Designing a helical minibinder for an ESAT-6-like protein

The site on this ESAT-6-like protein from Actinomycetota is a long helical surface, rich in leucines and aromatic rings and interspersed with polar groups. The chemical problem is to shield those greasy side chains from water without crowding them or burying an unpaired charge.

Target sequence: MSLKVTPEQLQTLSGTVSRTAAEIRLSQQSLKGQLAPVVGSEWAGAAATQFATLYGQFDLHAAGLSDALDGIGRLLGQAGMSYAEVEQRIAASFR

Starting binder, with three helices: SSSEATKKRAKEIKEAAKVLKEIVDPDDPSVAKKLDASANADLVLSQLDELIEVLKELDKEEAPKVLMELLKQFRSDEEESESEDDE

Here is the predicted structure of the unmutated complex.
């Protein structure tokens, strides 16, 4: 079937999701920095352990999304490069 | 605002996933895993934004309770709870 996307669109989407993955990681770092004084000052014992478990599960999902976006971005970028090569071959055959 | 940026990022992820499905086999295990993880983007991005925003405003005594409630809501939205819900 004919493709509905251009190499430029593929490369743009690749850059966009890769940037979002980086922003997620920055947000995760920001959260960890903001949580450290809260957990370390007034939260000890069982309550702190419960929170660490819940936050750890969320943090794993955020890392999984960030990793998936890097993978999606890589696949789109590689497809964009491959499609650009095919377009250049076709354009060169017409001069 | 963070809410507007979160909606934009989620929309862009949805567009990228849709385009990827047109050029790869979405049933390939490595691709399917990435697409599955990306499907929760709205929830993850919203939860990140909400946690950061709540931490800006809370005092130390209330923060743990509010944060645990927010994190429990994230788990319930996934509907993958191990406990049997009869609430």
């Amino acid at each position: 079937m004919s493709l509905k996307v251009t190499p430029e669109q593929l490369q743009t989407l690749s850059g966009t999701v890769s940037r979002t993955a980086a922003e997620i990681r920055l947000s995760q770092q920001s959260l960890k920095g903001q949580l450290a004084p809260v957990v370390g000052s007034e939260w000890a014992g069982a309550a702190a352990t419960q929170f660490a478990t819940l936050y750890g599960q969320f943090d794993l999902h955020a890392a999984g999304l960030s990793d998936a976006l890097d993978g999606i971005g890589r696949l789109l970028g590689q497809a964009g490069m491959s499609y650009a090569e095919v377009e250049q071959r076709i354009a060169a055959s017409f001069r | 605002s963070s809410s507007e940026a979160t909606k934009k990022r989620a929309k862009e992820i949805k567009e990228a996933a849709k385009v990827l499905k047109e050029i790869v086999d979405p049933d390939d295990p490595s691709v399917a895993k990435k697409l599955d993880a990306s499907a929760n983007a709205d929830l993850v991005l919203s939860q990140l934004d909400e946690l950061i925003e709540v931490l800006k405003e809370l005092d130390k005594e209330e923060a743990p309770k509010v944060l645990m409630e927010l994190l429990k809501q994230f788990r319930s939205d996934e509907e993958e709870s191990e406990s049997e819900d009869d609430e």

Every structure here is computed, and every gain, loss or tie is an estimate rather than a measurement. Each round makes replacements in the current lead, the best binder so far, and compares the variant with it.

1. Does p.Ala41Met give better predicted affinity than the starting binder has? Result: No, far poorer. Ala41, in helix 2, rests against target Leu65, and methionine also reaches Leu69. Despite that added contact, the longer chain may crowd a spot suited to a methyl group.

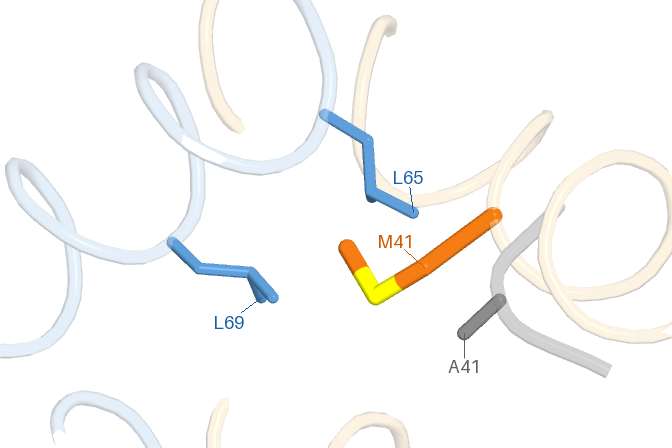
p.Ala41Met beside target Leu65 and Leu69, with the old side chain gray, the new one orange and target residues blue. Dashes in these pictures mark polar contacts in a single prediction; the text follows the consensus of the predictions, so the two can differ.

2. Could you check whether p.Glu12Asp, p.Glu15Gln, p.Ala41Gln and p.Leu45Tyr give the target a stronger predicted partner? Result: No, a much weaker one. In the lead, Glu12 meets target Thr16, Glu15 grazes Leu13, Ala41 meets Leu65 and Leu45 meets Ile24. The variant cannot be placed reliably. Polar groups against hydrophobic residues may contribute, but no replacement is isolated.

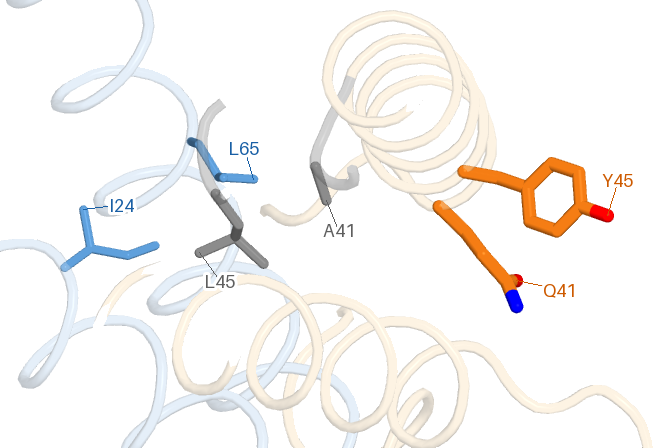
p.Leu45Tyr and p.Ala41Gln, overlaid on the earlier pose, with target Ile24 and Leu65.

3. Are p.Glu12Gln, p.Ala37Asn, p.Pro64Asn and p.Glu78Gln predicted to reduce binding? Result: Yes, sharply. No dependable pose emerges. Pro64, in helix 3, normally nestles against target Val38 and Trp43, and Ala37 skims the surface around Leu65. Asparagine may be too polar for either place, though the glutamines could also matter.

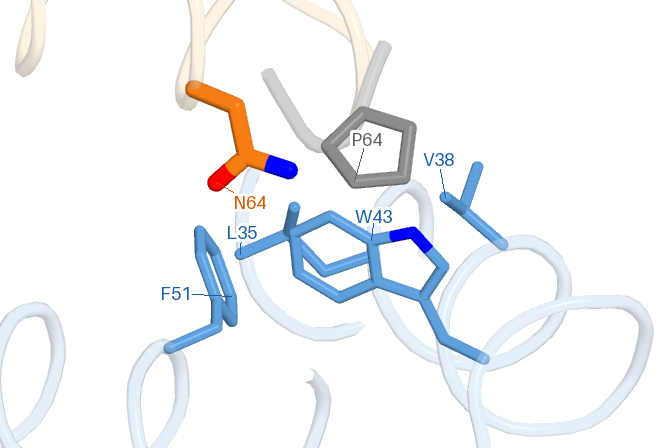
p.Pro64Asn, overlaid on the earlier pose, with target Leu35, Val38, Trp43 and Phe51.

4. Do p.Ile13Leu, p.Glu15Gln, p.Leu55Ile and p.Phe74His improve predicted affinity? Result: No, it is far poorer. The binder shifts. Its Leu13 adds contacts with target Val17 and Thr20, while Ile55 trades Leu35 for Leu31 and Phe51. However, His74 gives up phenylalanine's hold on target Phe58 and His61, and binder Met68 leaves Trp43, Gln50 and Phe51. These largely aromatic losses may outweigh the gains.

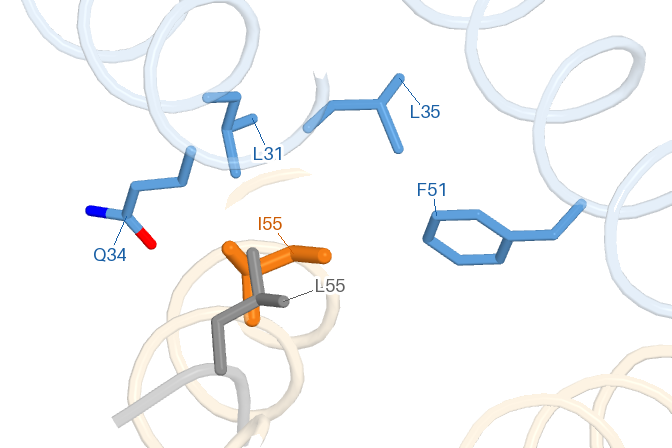
p.Leu55Ile with target Leu31, Gln34, Leu35 and Phe51.

5. Could you check whether p.Ile52Ser makes a stronger partner in the model? Result: No, an equivalent one. Ile52, in helix 2, lies against target Ser27 and Leu31, whereas serine only brushes Leu31. Hydrophobic bulk appears dispensable here.

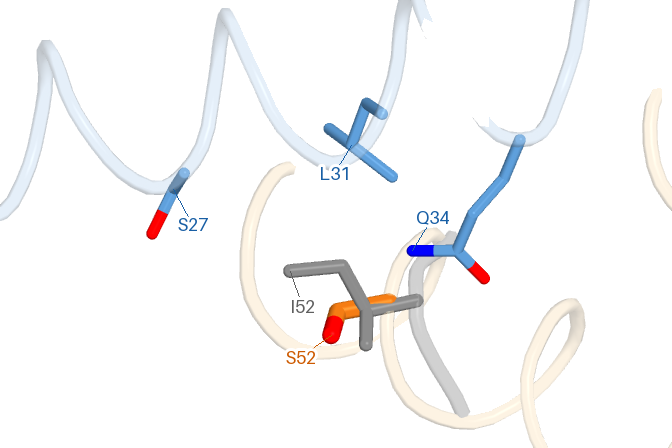
p.Ile52Ser with target Ser27, Leu31 and Gln34.

6. Do p.Ser38Thr, p.Leu45Phe, p.Ile52Glu and p.Leu67Met reduce predicted binding? Result: No, it holds. Phe45 keeps target Ile24 and adds Thr20, Glu52 hydrogen-bonds to Ser27, Met67 meets Val38, and Thr38 stays peripheral. The pose shifts, costing contacts that include binder Ala41 with target Leu65, so gains and losses may cancel.

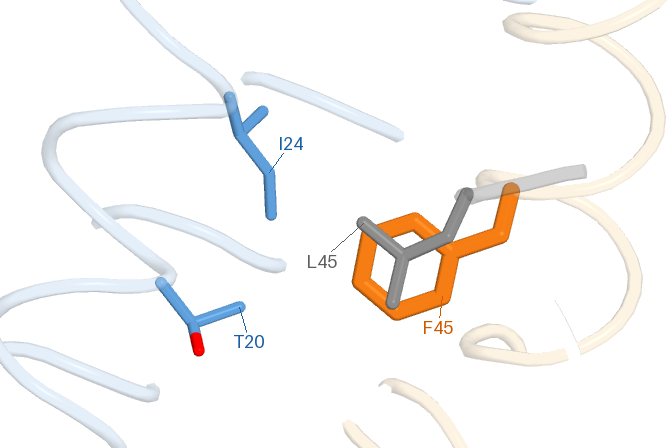
p.Leu45Phe with target Thr20 and Ile24.

7. Does p.Glu50Arg give better predicted affinity than the current lead has? Result: Yes, better, and it is carried forward. Neither side chain at this helix 2 position steadily touches the target, so contacts do not explain the gain. Reversing a charge on this acidic binder might ease internal or longer-range repulsion.

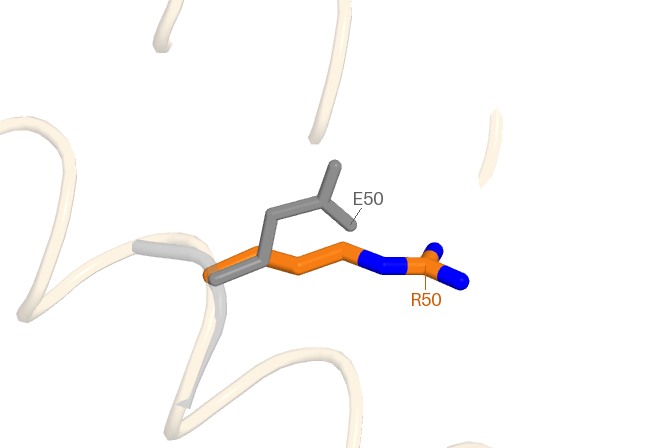
p.Glu50Arg, with no target residue close enough to draw.

8. Would p.Leu55His, p.Met68Arg, p.Leu71Phe and p.Glu78Asp give the target a stronger predicted partner? Result: No, a far weaker one. His55 hydrogen-bonds to target Gln34, but all the replaced helix 3 positions disengage. In the lead, Met68 and Leu71 cover target Phe51 and Leu54, Leu71 also reaches Tyr55 and Phe58, and Glu78 hydrogen-bonds to His61. The new bond probably cannot repay so much lost packing.

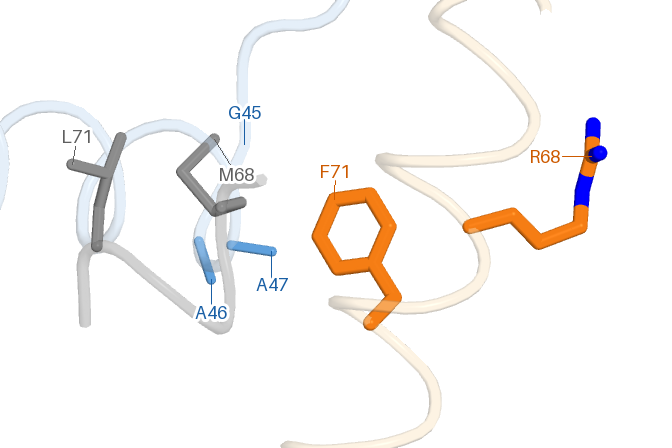
p.Leu71Phe and p.Met68Arg near target Gly45, Ala46 and Ala47, with the old binder overlaid on the new pose.

9. Is p.Asn40Leu expected to reduce binding? Result: Yes, greatly. Asn40, in helix 2, has no lasting target contact, and the leucine variant has no trustworthy pose. Contacts offer no explanation, although an extra greasy side chain could alter how the binder's helices assemble.

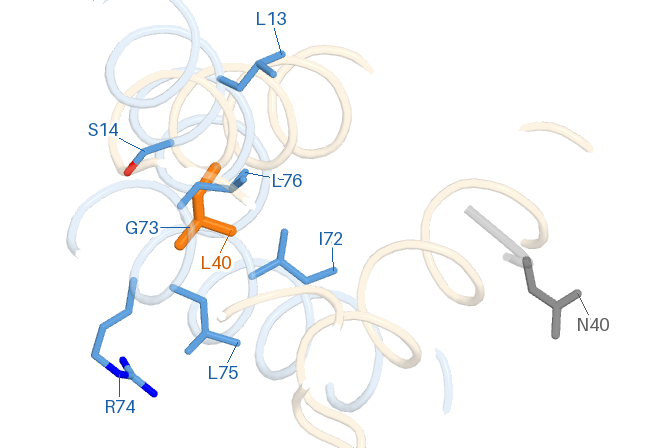
p.Asn40Leu, overlaid on the earlier pose, near target Leu13, Ile72, Leu75 and Leu76.

10. Do p.Arg9Lys, p.Glu12Phe, p.Leu67Val and p.Met68Phe improve predicted affinity? Result: No, it is much poorer. The variant's placement is uncertain. In the lead, Arg9 forms a salt bridge with target Glu23, Glu12 meets Thr16, and Leu67 and Met68 both touch Phe51. A shorter valine and a rigid ring may fit there badly, but the helix 1 replacements could equally be responsible.

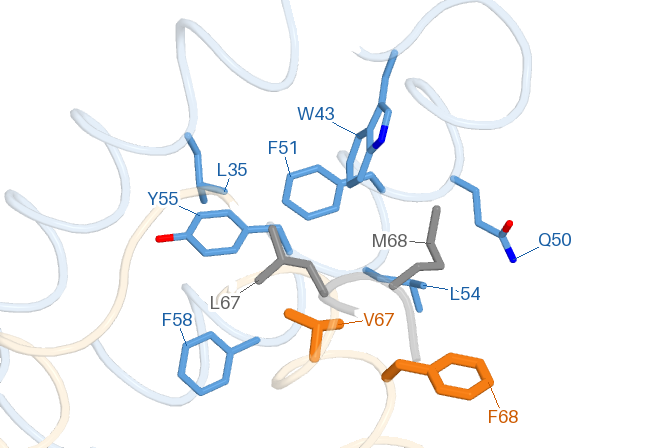
p.Met68Phe and p.Leu67Val, overlaid on the earlier pose, with target Trp43, Gln50, Phe51 and Leu54.

11. Could you check whether p.Ile13Val, p.Val24Tyr, p.Lys34Ala and p.Gln47Glu make a stronger predicted partner? Result: Yes, a stronger one, and all four enter the current lead. Val24, in the loop after helix 1, has no steady target contact, whereas tyrosine lies on target Leu75 and Ala79 and hydrogen-bonds to the Leu75 backbone. Ala34 keeps target Ile72, gives up Ala68 and Gly71, and removes a charge from a nonpolar patch. Val13 and Glu47 retain target Leu69 and Phe58, respectively. Tyrosine and alanine are both plausible contributors, but neither is tested alone.

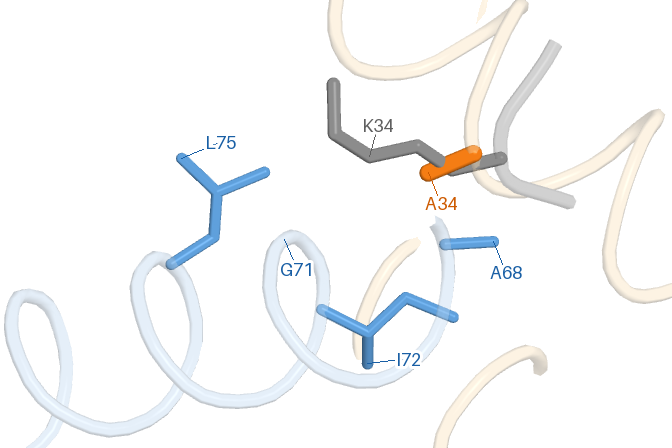
p.Lys34Ala with target Ala68, Gly71, Ile72 and Leu75.

12. Do p.Ile23Pro, p.Leu51Asn, p.Glu61Arg and p.Met68Arg reduce predicted binding? Result: Yes, severely. No reliable complex is modelled. Arg61 might relieve repulsion from target Glu42, but the other replacements remove side chains covering target Leu10, Leu31, Trp43, Phe51 and Phe58. Proline could also distort the end of helix 1.

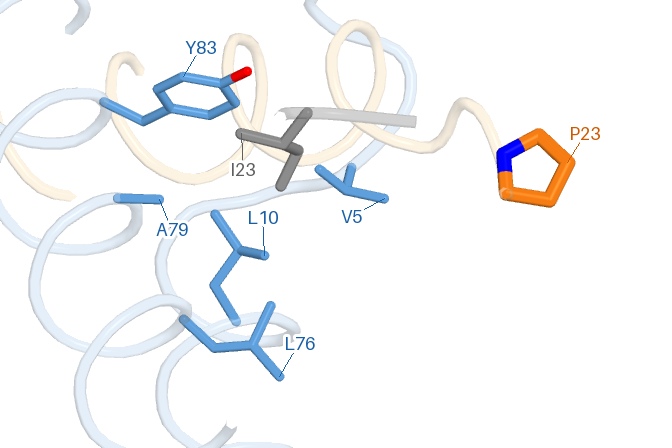
p.Ile23Pro, overlaid on the earlier pose, with target Val5, Leu10, Leu76, Ala79 and Tyr83.

13. Does p.Glu47Asp give better predicted affinity? Result: No, poorer. Both side chains touch target Phe58 from helix 2, but binder Phe74 loses target His61. With charge unchanged, the cause may be aspartate's shorter reach or its lower preference for helices.

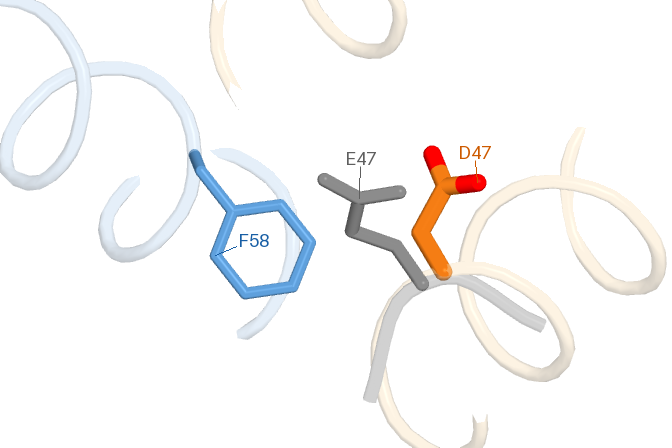
p.Glu47Asp beside target Phe58.

14. Would p.Ser38Arg, p.Leu45Ala, p.Leu71Ile and p.Lys72Glu make a stronger partner in the model? Result: No, a much weaker one. The pose becomes unreliable. Alanine shortens the side chain covering target Ile24, isoleucine reshapes the one amid Phe51, Tyr55 and Phe58, and glutamate replaces a lysine lying on Leu54. Arginine adds bulk and charge near target Leu65 and Ile72. Any of these could contribute.

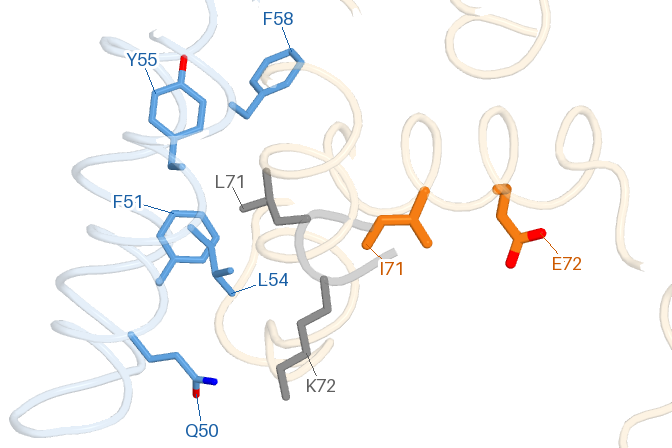
p.Leu71Ile and p.Lys72Glu, overlaid on the earlier pose, with target Phe51, Leu54, Tyr55 and Phe58.

15. Is p.Glu78His predicted to reduce binding? Result: No, binding holds. Like glutamate, histidine at this helix 3 position touches target His61 and hydrogen-bonds to it, suggesting that a negative charge is unnecessary.

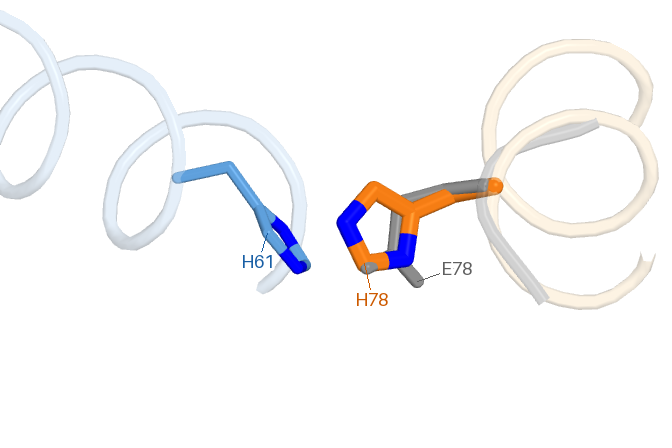
p.Glu78His beside target His61.

16. Does p.Leu43Ile improve predicted affinity? Result: No, it is about equal. Neither isomer makes steady target contact from this helix 2 position, which probably leaves the interface undisturbed.

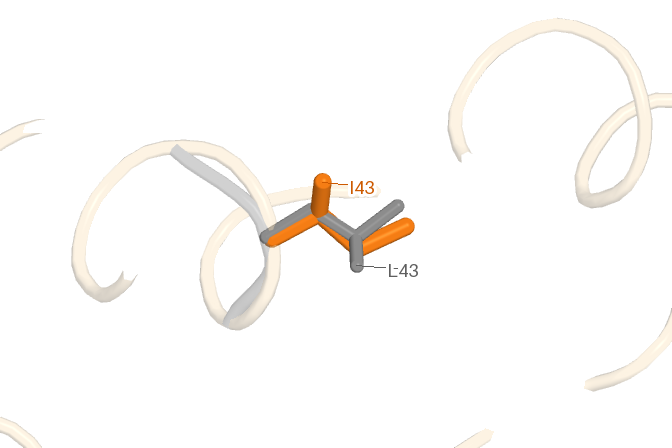
p.Leu43Ile, with no target residue within drawing range.

17. Could you check whether p.Ile52Lys gives the target a stronger predicted partner? Result: No, a weaker one. Lysine keeps target Leu31 and adds a hydrogen bond to Ser27. Helix 3 contacts rearrange, however: binder Pro64 loses target Val38, Leu67 replaces Met68 on Trp43, and Glu78 loses its bond to His61. Serine is tolerated here, as is glutamate in combination, so lysine's length or positive charge is a likelier cause than polarity.

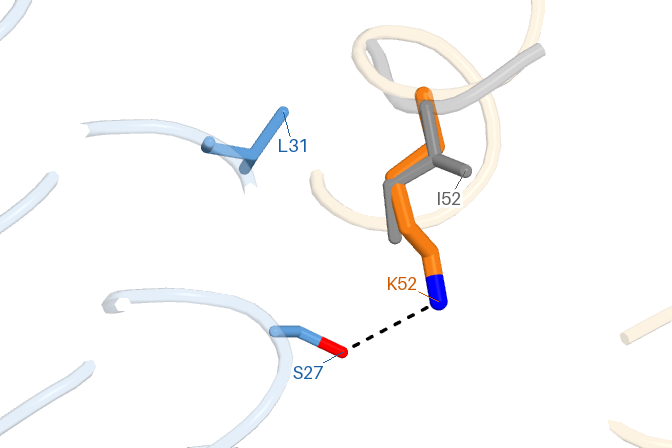
p.Ile52Lys with target Ser27 and Leu31.

18. Does p.Leu51Ala reduce predicted binding? Result: Yes, greatly. Leu51, in helix 2, bridges target Leu31 and Phe58, while alanine reaches only Leu31. Binder Glu78 also leaves target His61. Small gains elsewhere apparently cannot make up for the gap beside Phe58.

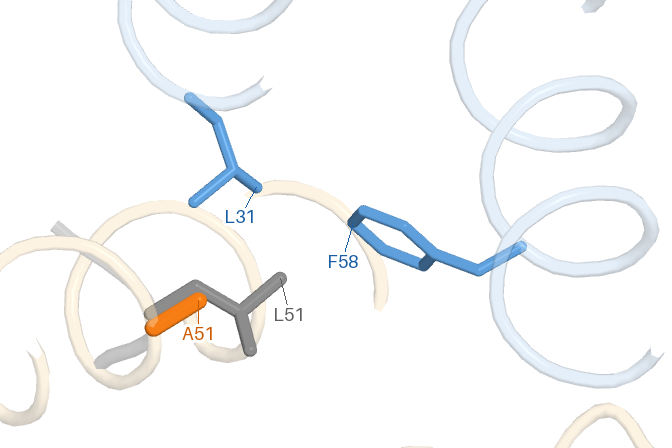
p.Leu51Ala with target Leu31 and Phe58.

The best design overall is the lead from round 11. It carries p.Ile13Val, p.Val24Tyr, p.Lys34Ala, p.Gln47Glu and p.Glu50Arg, has a confidently modelled interface, and is predicted to bind better than the starting binder.

Final sequence: SSSEATKKRAKEVKEAAKVLKEIYDPDDPSVAKALDASANADLVLSELDRLIEVLKELDKEEAPKVLMELLKQFRSDEEESESEDDE

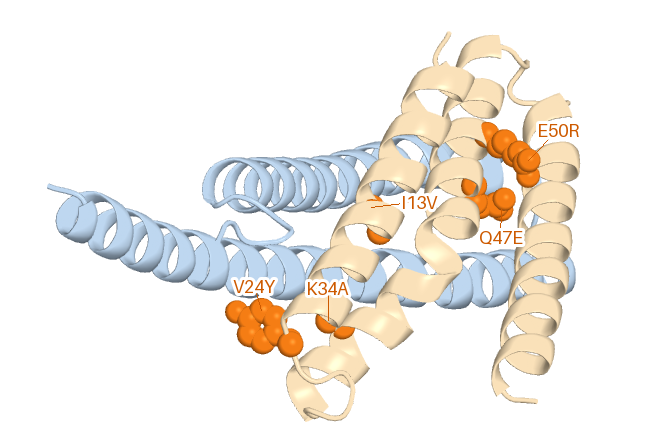
The final complex, with the target pale blue, the binder pale orange and side chains that differ from the start as orange spheres.

What does this target want from a binder? The predictions favor a continuous, closely fitted hydrophobic face. In helix 2, that means a small alanine at 41 against target Leu65 and leucine at 51 spanning Leu31 and Phe58, both supported by single replacements. Binder Val44, Leu45, Leu48 and Leu55 extend that face. In helix 3, Pro64, Leu67, Met68, Leu71 and Phe74 cover the target's Trp43, Phe51, Leu54, Tyr55 and Phe58, though the evidence for keeping them comes from combined replacements.

Around helix 1, the favored design uses nonpolar Val13, Val19, Leu20 and Ile23, with Arg9 paired to target Glu23. Tyr24 and Ala34 cover target Leu75 and Ile72, but are supported only as part of a group. The predictions also prefer arginine to glutamate at binder position 50 and glutamate to aspartate at 47, and accept glutamate or histidine at 78 to bond with target His61.

They disfavor enlarging Ala41, shrinking Leu51, and placing leucine at 40 or lysine at 52. An added contact or hydrogen bond does not by itself improve predicted binding, especially when packing elsewhere is lost.